Substitutions in a minibinder against an Enterobacterales carrier domain

The starting design is a 74-residue minibinder with four helices, set against a mostly helical face of a carrier domain-containing protein from Enterobacterales. Every structure and binding outcome here is computed, and none is measured.

Target sequence: MENIVPIYDKISEMICDAKDLEADAITPDTTLPELELDSLDYVELMVLAKRQYDVTLTAEMFVNRPFMTLRELCQLIDHERVR

Starting binder: SRRERRARLRRRLYAALGVDPDEELQRSPAVIARAPRAAPPILEPAVEQVGEEGEDANLDVVEAIIDELERRRQ

In silico complex, binder last:
């Protein structure tokens, strides 16, 4: 069974902290462009994914999916940690 | 504060990557992609160096990555 809720909780917490957003300002359907992430935010995401899930996020994952949602990011991380 | 720490780390990261702050504000895909292209070789060693505690540990790893990027420019 896929369980992305814990991943989403962790990622949304990081984003809200980094961008000064309330938890209700984003949902799993929010897209990455809507968040206006900068280079530091992407490094923080990469660090979180590596530290918590041993997943190495790459530039190509973001560039090839310009309208990726937070749900899709969480699913990507979940699939990569399994293999 | 964490906000101030992030602001300082952001400025260091831009400099280490050779990113003009004005280009970053435009958020072009090429500019934004520079950090994710540069960080992966450094990421695993930086994670091992810092350890496992808290959200401050995440920023400590971010700082370690930036430290190494700065070192490679020298």
């Amino acid at each position: 069974m896929e369980n992305i809720v814990p991943i989403y909780d962790k990622i949304s917490e990081m984003i809200c902290d980094a961008k000064d957003l309330e938890a209700d300002a984003i949902t799993p359907d929010t897209t990455l462009p809507e968040l206006e992430l900068d280079s530091l935010d992407y490094v923080e995401l990469m660090v979180l994914a590596k530290r918590q899930y041993d997943v190495t996020l790459t530039a190509e994952m973001f560039v090839n999916r310009p309208f990726m949602t937070l749900r899709e990011l969480c699913q990507l991380i979940d699939h990569e940690r399994v293999r | 504060s964490r906000r101030e720490r992030r602001a300082r780390l952001r400025r260091r990261l831009y400099a280490a990557l050779g990113v003009d702050p004005d280009e970053e504000l435009q958020r072009s895909p090429a500019v934004i992609a520079r950090a994710p292209r540069a960080a992966p070789p450094i990421l695993e060693p930086a994670v091992e160096q810092v350890g496992e505690e808290g959200e401050d540990a995440n920023l400590d790893v971010v700082e370690a990555i930036i430290d190494e990027l700065e070192r490679r420019r020298q």

The binder's first helix brings Arg2, Arg6 and Arg10 to an acidic patch of target Asp17, Asp38 and Glu44, and lays Leu9 and Leu13 against target Leu40. The second helix sits by the target's Glu36 to Ser39 stretch. The third runs across target Tyr42, Met46 and Ala59 toward Lys50 and Arg51, and the fourth covers target Val43 and Val47. All substitutions are in the binder, and each mutant is made from and compared with the parent, meaning the best design so far.

The first mutant is Tyr14→His, in the first helix, where the tyrosine just grazes target Asp38 and Ser39. The change leaves predicted affinity about where it was, and the parent stays. The histidine only brushes target Ser39, so one marginal contact seems to stand in for another.

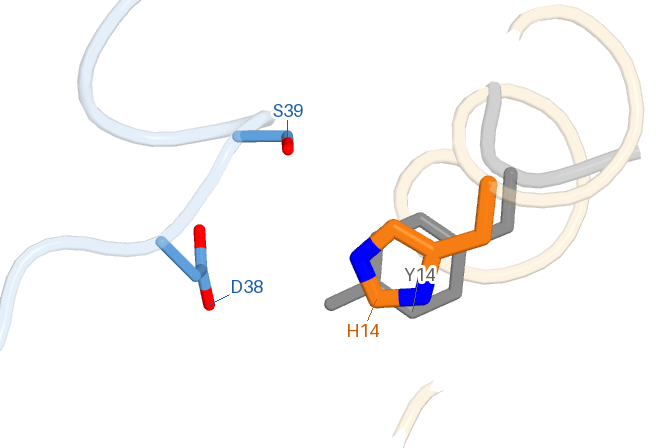
Binder Tyr14→His beside target Asp38 and Ser39, with the old side chain in gray, the new one in orange and target residues in blue. Here and below, any dashes link polar atoms that lie close in one sampled model; a bond that most other predictions lack is treated as absent in the text.

Val62→Ile alters a fourth-helix residue that rests on target Val43, Glu44 and Val47. Compared with the parent, this mutant shows essentially no change in computed affinity, and it is not kept. Isoleucine touches the same residues, which suggests that the site has room for an extra carbon but gains little from it.

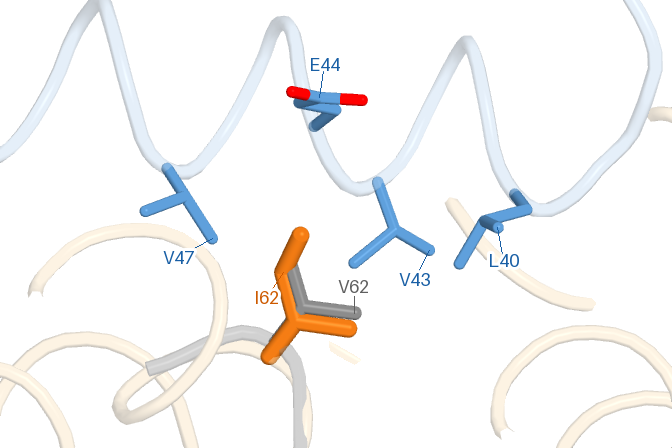
Binder Val62→Ile with target Leu40, Val43, Glu44 and Val47.

Arg10→Phe replaces a first-helix arginine that lies against target Asp38 and Leu40 and forms a salt bridge with the aspartate. The mutant is predicted to engage the target far less tightly than the parent does. It cannot be placed reliably on the target, so there are no new contacts to read. A plausible cause is that a rigid, uncharged ring cannot pair with the carboxylate as arginine does.

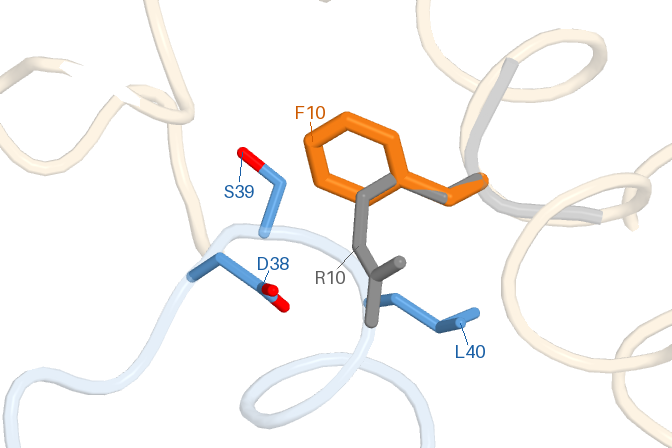
Binder Arg10→Phe with target Asp38, Ser39 and Leu40.

Glu53→Tyr falls in the loop between the third and fourth helices, where the glutamate has no lasting contact with the target. By the prediction, it likely diminishes binding. The tyrosine only skims target Arg51, and the binder shifts: its Glu44 reaches target Thr58 and Ala59, while its Arg27 leaves target Glu36 and its Ile32 leaves target Tyr42. The cost seems to lie in this rearrangement, though the contacts do not show what drives it.

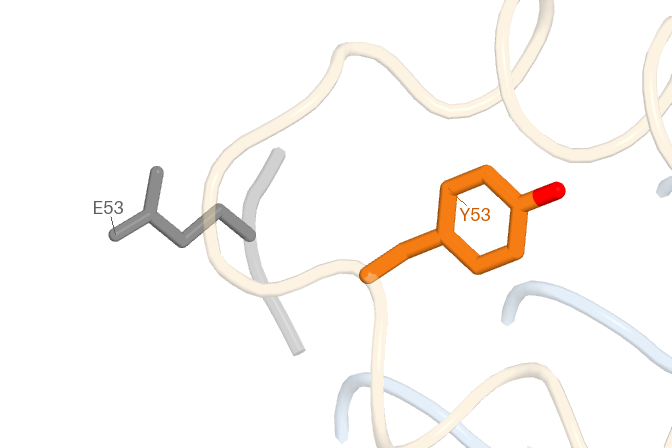
Binder Glu53→Tyr, with the old binder laid onto the new pose and no target residue near enough to draw.

Ala33→Asp changes a third-helix residue in light contact with target Ala59 and Val63. The substitution lowers the binder's predicted affinity. The aspartate keeps only a faint touch on target Val63, and the pose moves, separating binder Arg27 from target Glu36 and binder Pro36 from target Met46. A carboxylate probably sits poorly beside these nonpolar side chains, which offer it no partner.

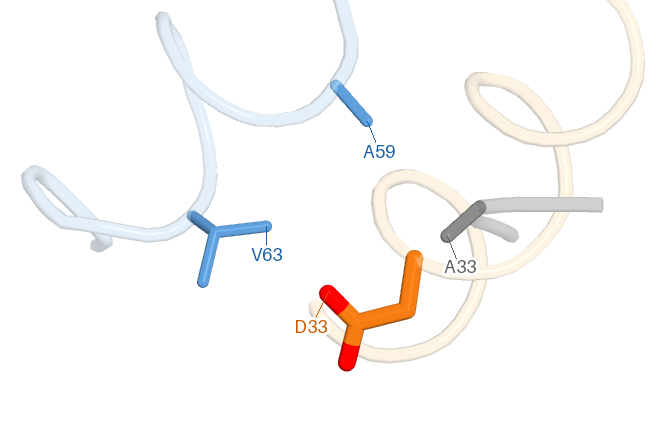
Binder Ala33→Asp with target Ala59 and Val63.

Asn58→Tyr is in the fourth helix, where the asparagine leans on target Val47 and hydrogen-bonds to target Arg51. Relative to the parent, the mutant shows a large loss of modelled affinity. The tyrosine reaches target Leu48 and hydrogen-bonds to target Gln52 instead, while the binder is displaced, its Arg27 losing target Glu36 and its Pro36 losing target Ala59. The bulky ring may fit only by disturbing the rest of the interface.

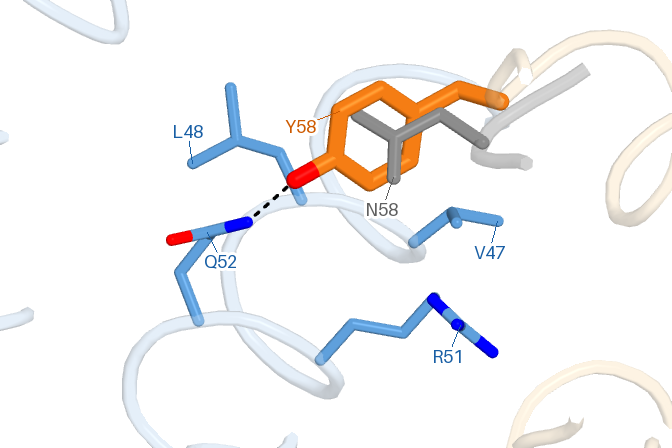
Binder Asn58→Tyr with target Val47, Leu48, Arg51 and Gln52.

Val62→Lys returns to the valine seated on target Val43, Glu44 and Val47. This binder is expected to hold the target much less tightly than the parent, and no dependable pose emerges. Although target Glu44 might look like a partner for lysine, the position also faces the two target valines. Burying a charge against them is probably costly, whereas the nonpolar isoleucine is tolerated.

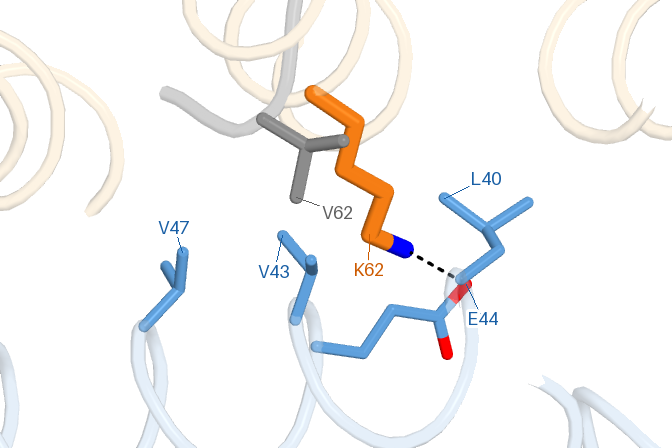
Binder Val62→Lys with target Leu40, Val43, Glu44 and Val47.

Val47→Gln concerns the binder's own Val47, which lies in the third helix against target Lys50 and Arg51. The calculation says it likely weakens binding. Glutamine makes no steady contact, and although binder Gln26, Arg27 and Pro29 find new interactions, binder Glu24 loses its hydrogen bonds to target Ser39. The valine presumably covers the hydrocarbon stems of the two basic side chains, a job less suited to a polar amide.

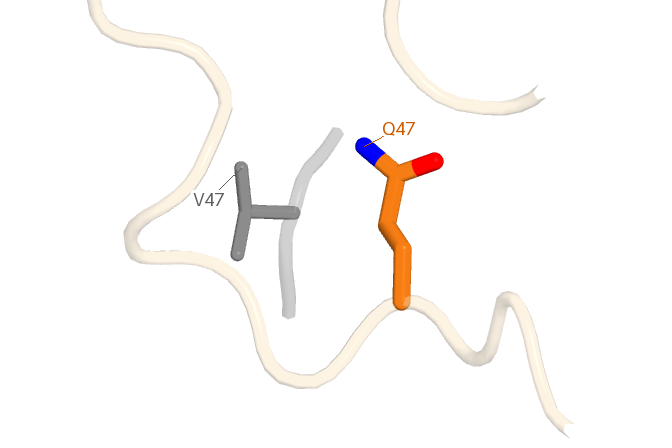
Binder Val47→Gln, with the old binder superposed on the new pose and no target residue within drawing range.

Ile32→Val shortens a third-helix side chain that sits on target Tyr42. The change does not appreciably alter predicted affinity, so the isoleucine stays. Valine still meets the tyrosine, and a smaller branched hydrophobe appears to be enough for this contact.

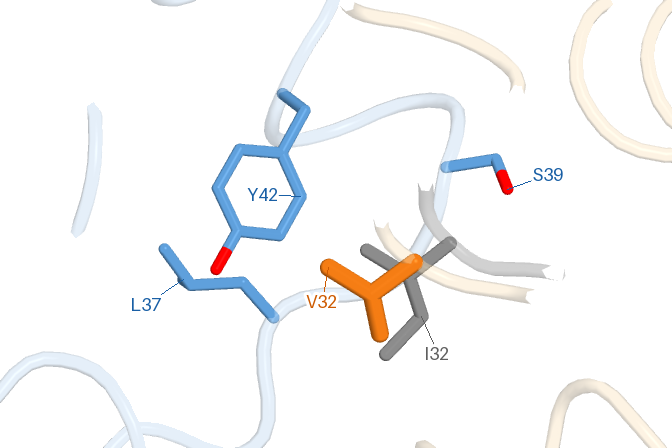
Binder Ile32→Val with target Leu37, Ser39 and Tyr42.

Val47→Asp revisits the binder valine that rests on target Lys50 and Arg51. Against the parent, the mutant shows a loss of computed affinity. One might expect a salt bridge, but the aspartate holds no stable contact at all. Binder Pro29 picks up target Tyr42 and Phe62, while binder Glu24 and Arg27 lose hydrogen bonds. Together with the glutamine result, this suggests that nonpolar packing matters more here than complementary charge.

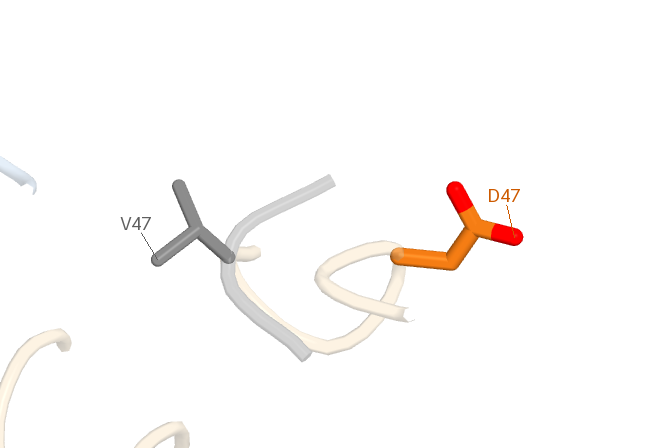
Binder Val47→Asp, with the old binder overlaid on the new pose and no target residue close enough to show.

Glu24→Asn is in the second helix, where the glutamate touches target Asp38 and Ser39 and hydrogen-bonds to the serine's backbone and side chain. The mutant is predicted to bind about as tightly as the parent and is not carried forward. Asparagine has no persistent contact, but the backbone of binder Val31 now hydrogen-bonds to target Ser39. That bond, along with relief of the repulsion from target Asp38, may offset what is lost.

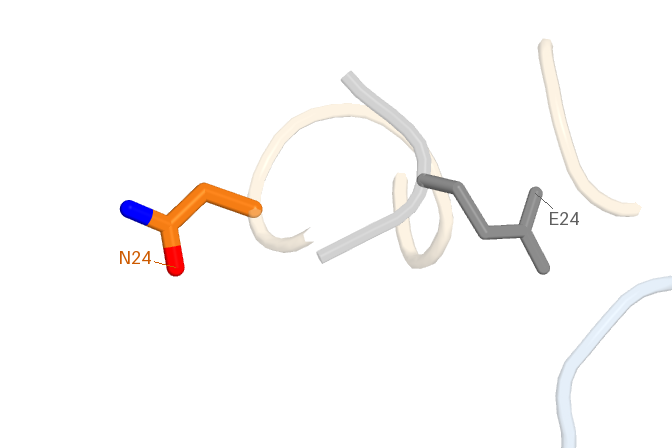
Binder Glu24→Asn, with the old binder laid onto the new pose and no target residue near enough to draw.

Arg10→Leu again replaces the arginine that pairs with target Asp38 and lies along target Leu40. In the prediction it likely reduces binding by a wide margin. Leucine does pack against target Asp38, Ser39 and Leu40, but the salt bridge is gone and the binder moves. Its Glu48 gains a salt bridge to target Lys50, while its Glu24 and Arg27 give up hydrogen bonds. Since both hydrophobic replacements fare badly, packing alone seems unable to replace the charge pair.

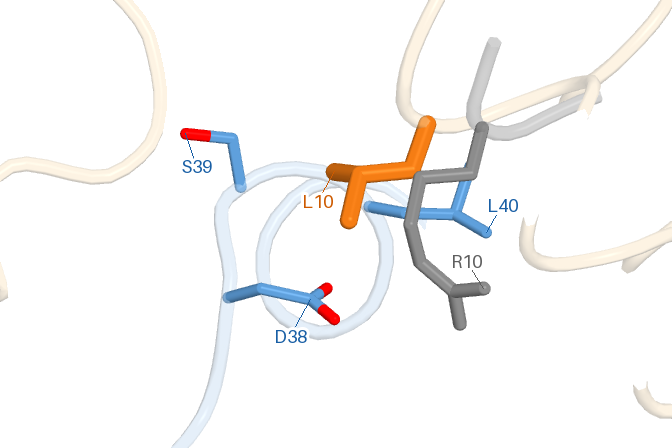
Binder Arg10→Leu with target Asp38, Ser39 and Leu40.

Val61→Met lengthens a fourth-helix side chain in contact with target Val47 and Arg51. The substitution decreases modelled affinity. Methionine keeps both partners, so its own contacts do not explain the result. Farther off, binder Pro29 gains target Phe62, but binder Pro36 and Ala39 come away from target Ala59 and Met46, respectively. The longer side chain may unsettle the seating of the third helix.

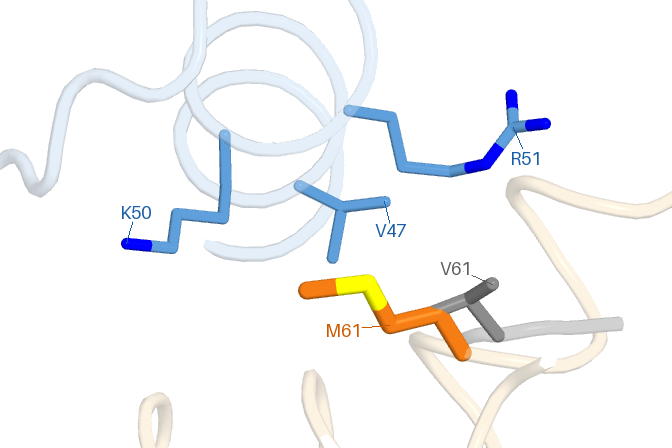
Binder Val61→Met with target Val47, Lys50 and Arg51.

Arg2→Glu reverses a charge near the start of the first helix, where the arginine forms a salt bridge with target Asp17. Compared with the parent, the mutant loses predicted affinity. The glutamate finds no steady partner, the pose shifts, and binder Arg6 also loses its bridge to target Asp17. New contacts, such as binder Leu13 on target Val43, apparently do not compensate. The acidic patch probably repels the added carboxylate.

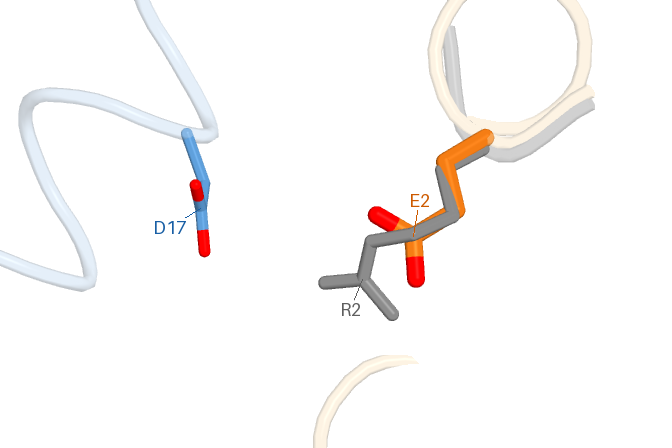
Binder Arg2→Glu with target Asp17.

Pro40→Glu changes a third-helix proline that lies against target Met46. The binder bearing it is predicted to engage the target far more tightly than the parent, and it becomes the new parent. The glutamate reaches across to target Thr58 and hydrogen-bonds to the backbone of target Ala59, although binder Arg6 loses its salt bridge to target Asp17. A carboxylate is a good acceptor for an exposed backbone amide, which likely anchors this stretch. Removing a proline may also steady the helix, and this mutant cannot separate the two effects.

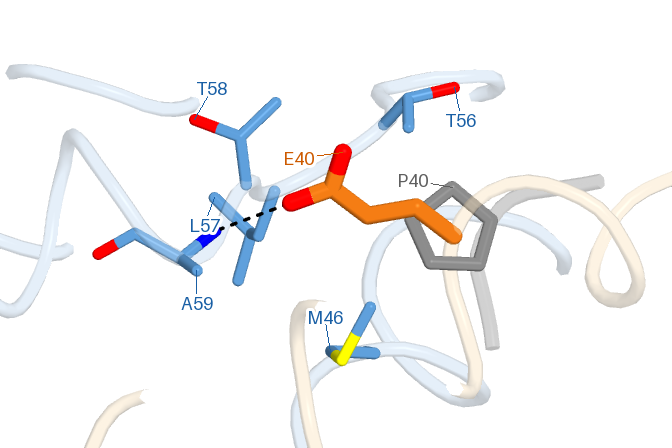
Binder Pro40→Glu with target Met46, Thr56, Leu57, Thr58 and Ala59.

Pro36→Ile is made with Glu40 in place, one helical turn away. In this parent the proline touches target Tyr42, Met46, Ala59 and Phe62. According to the calculation, the substitution likely enhances binding, and it too is carried forward. Isoleucine keeps those partners and adds target Thr58. Elsewhere, binder Arg6 trades a salt bridge with target Asp41 for one with target Asp17, binder Tyr14 hydrogen-bonds to the backbone of target Ser39, and binder Glu24 leaves the like-charged target Asp38. The larger hydrophobe probably fills this nonpolar patch better, though the distant adjustments may contribute.

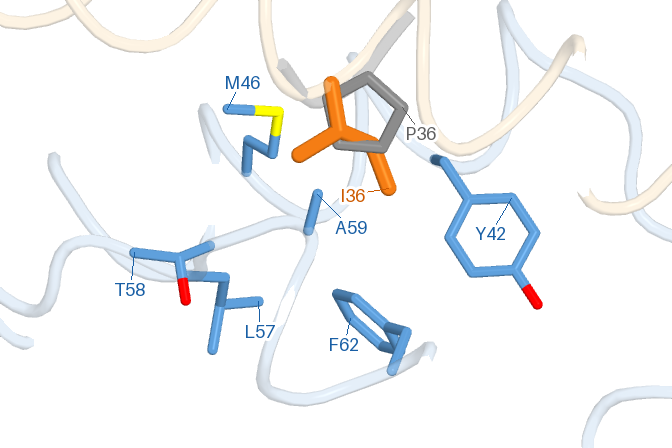
Binder Pro36→Ile with target Tyr42, Met46, Leu57, Thr58, Ala59 and Phe62.

Asn58→Met, on the parent carrying Ile36 and Glu40, replaces the asparagine that touches target Val47 and hydrogen-bonds to target Arg51. Predicted affinity is about unchanged, and the asparagine stays. Methionine gives up the hydrogen bond and lies on target Val47 and Leu48. That bond therefore looks replaceable, which suggests that the earlier trouble with tyrosine comes from its bulk and rigidity.

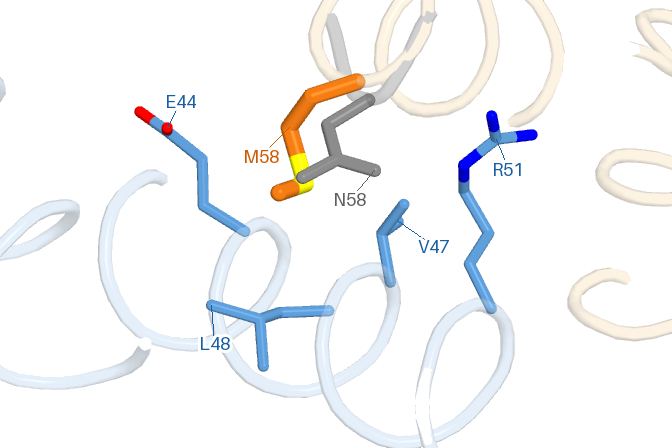
Binder Asn58→Met with target Glu44, Val47, Leu48 and Arg51.

The best design overall is the starting binder with Pro36→Ile + Pro40→Glu. It is predicted to bind far better than the start, and its interface is modelled with confidence.

Final binder: SRRERRARLRRRLYAALGVDPDEELQRSPAVIARAIRAAEPILEPAVEQVGEEGEDANLDVVEAIIDELERRRQ

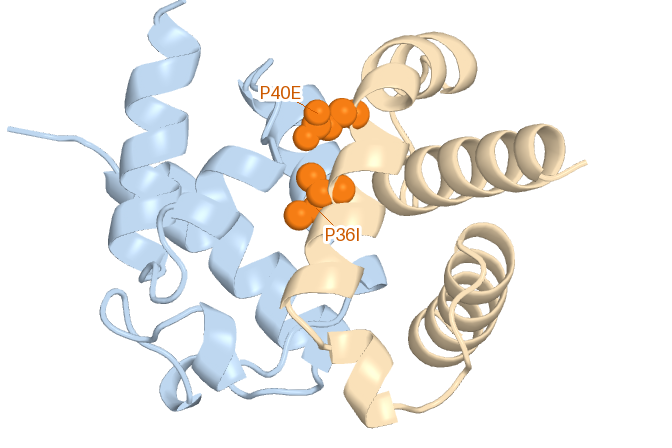
The whole final complex, with the target in pale blue, the binder in pale orange and the side chains from Pro36→Ile + Pro40→Glu as orange spheres.

For this target, the predictions favor a binder that is basic over the acidic patch and nonpolar along the adjoining helical face. Binder Arg2, Arg6 and Arg10 supply the charge for target Asp17, Asp38 and Glu44, with leucines at binder positions 9 and 13 covering target Leu40. The gains come in the third helix, from a branched hydrophobe at position 36 against target Tyr42, Met46 and Phe62, and a glutamate at position 40 that reaches the backbone of target Ala59. Compact nonpolar side chains suit binder positions 32, 47, 61 and 62, with either valine or isoleucine serving at 32 and 62, while position 58 accepts asparagine or a flexible methionine.

The predictions disfavor a hydrophobe in place of binder Arg10, an acid at position 2 or 33, a polar or charged side chain at 47, lysine at 62, methionine at 61, and tyrosine at 53 or 58. Several of these make new contacts while loosening others far away, so a substitution is best judged by how the whole binder sits afterward.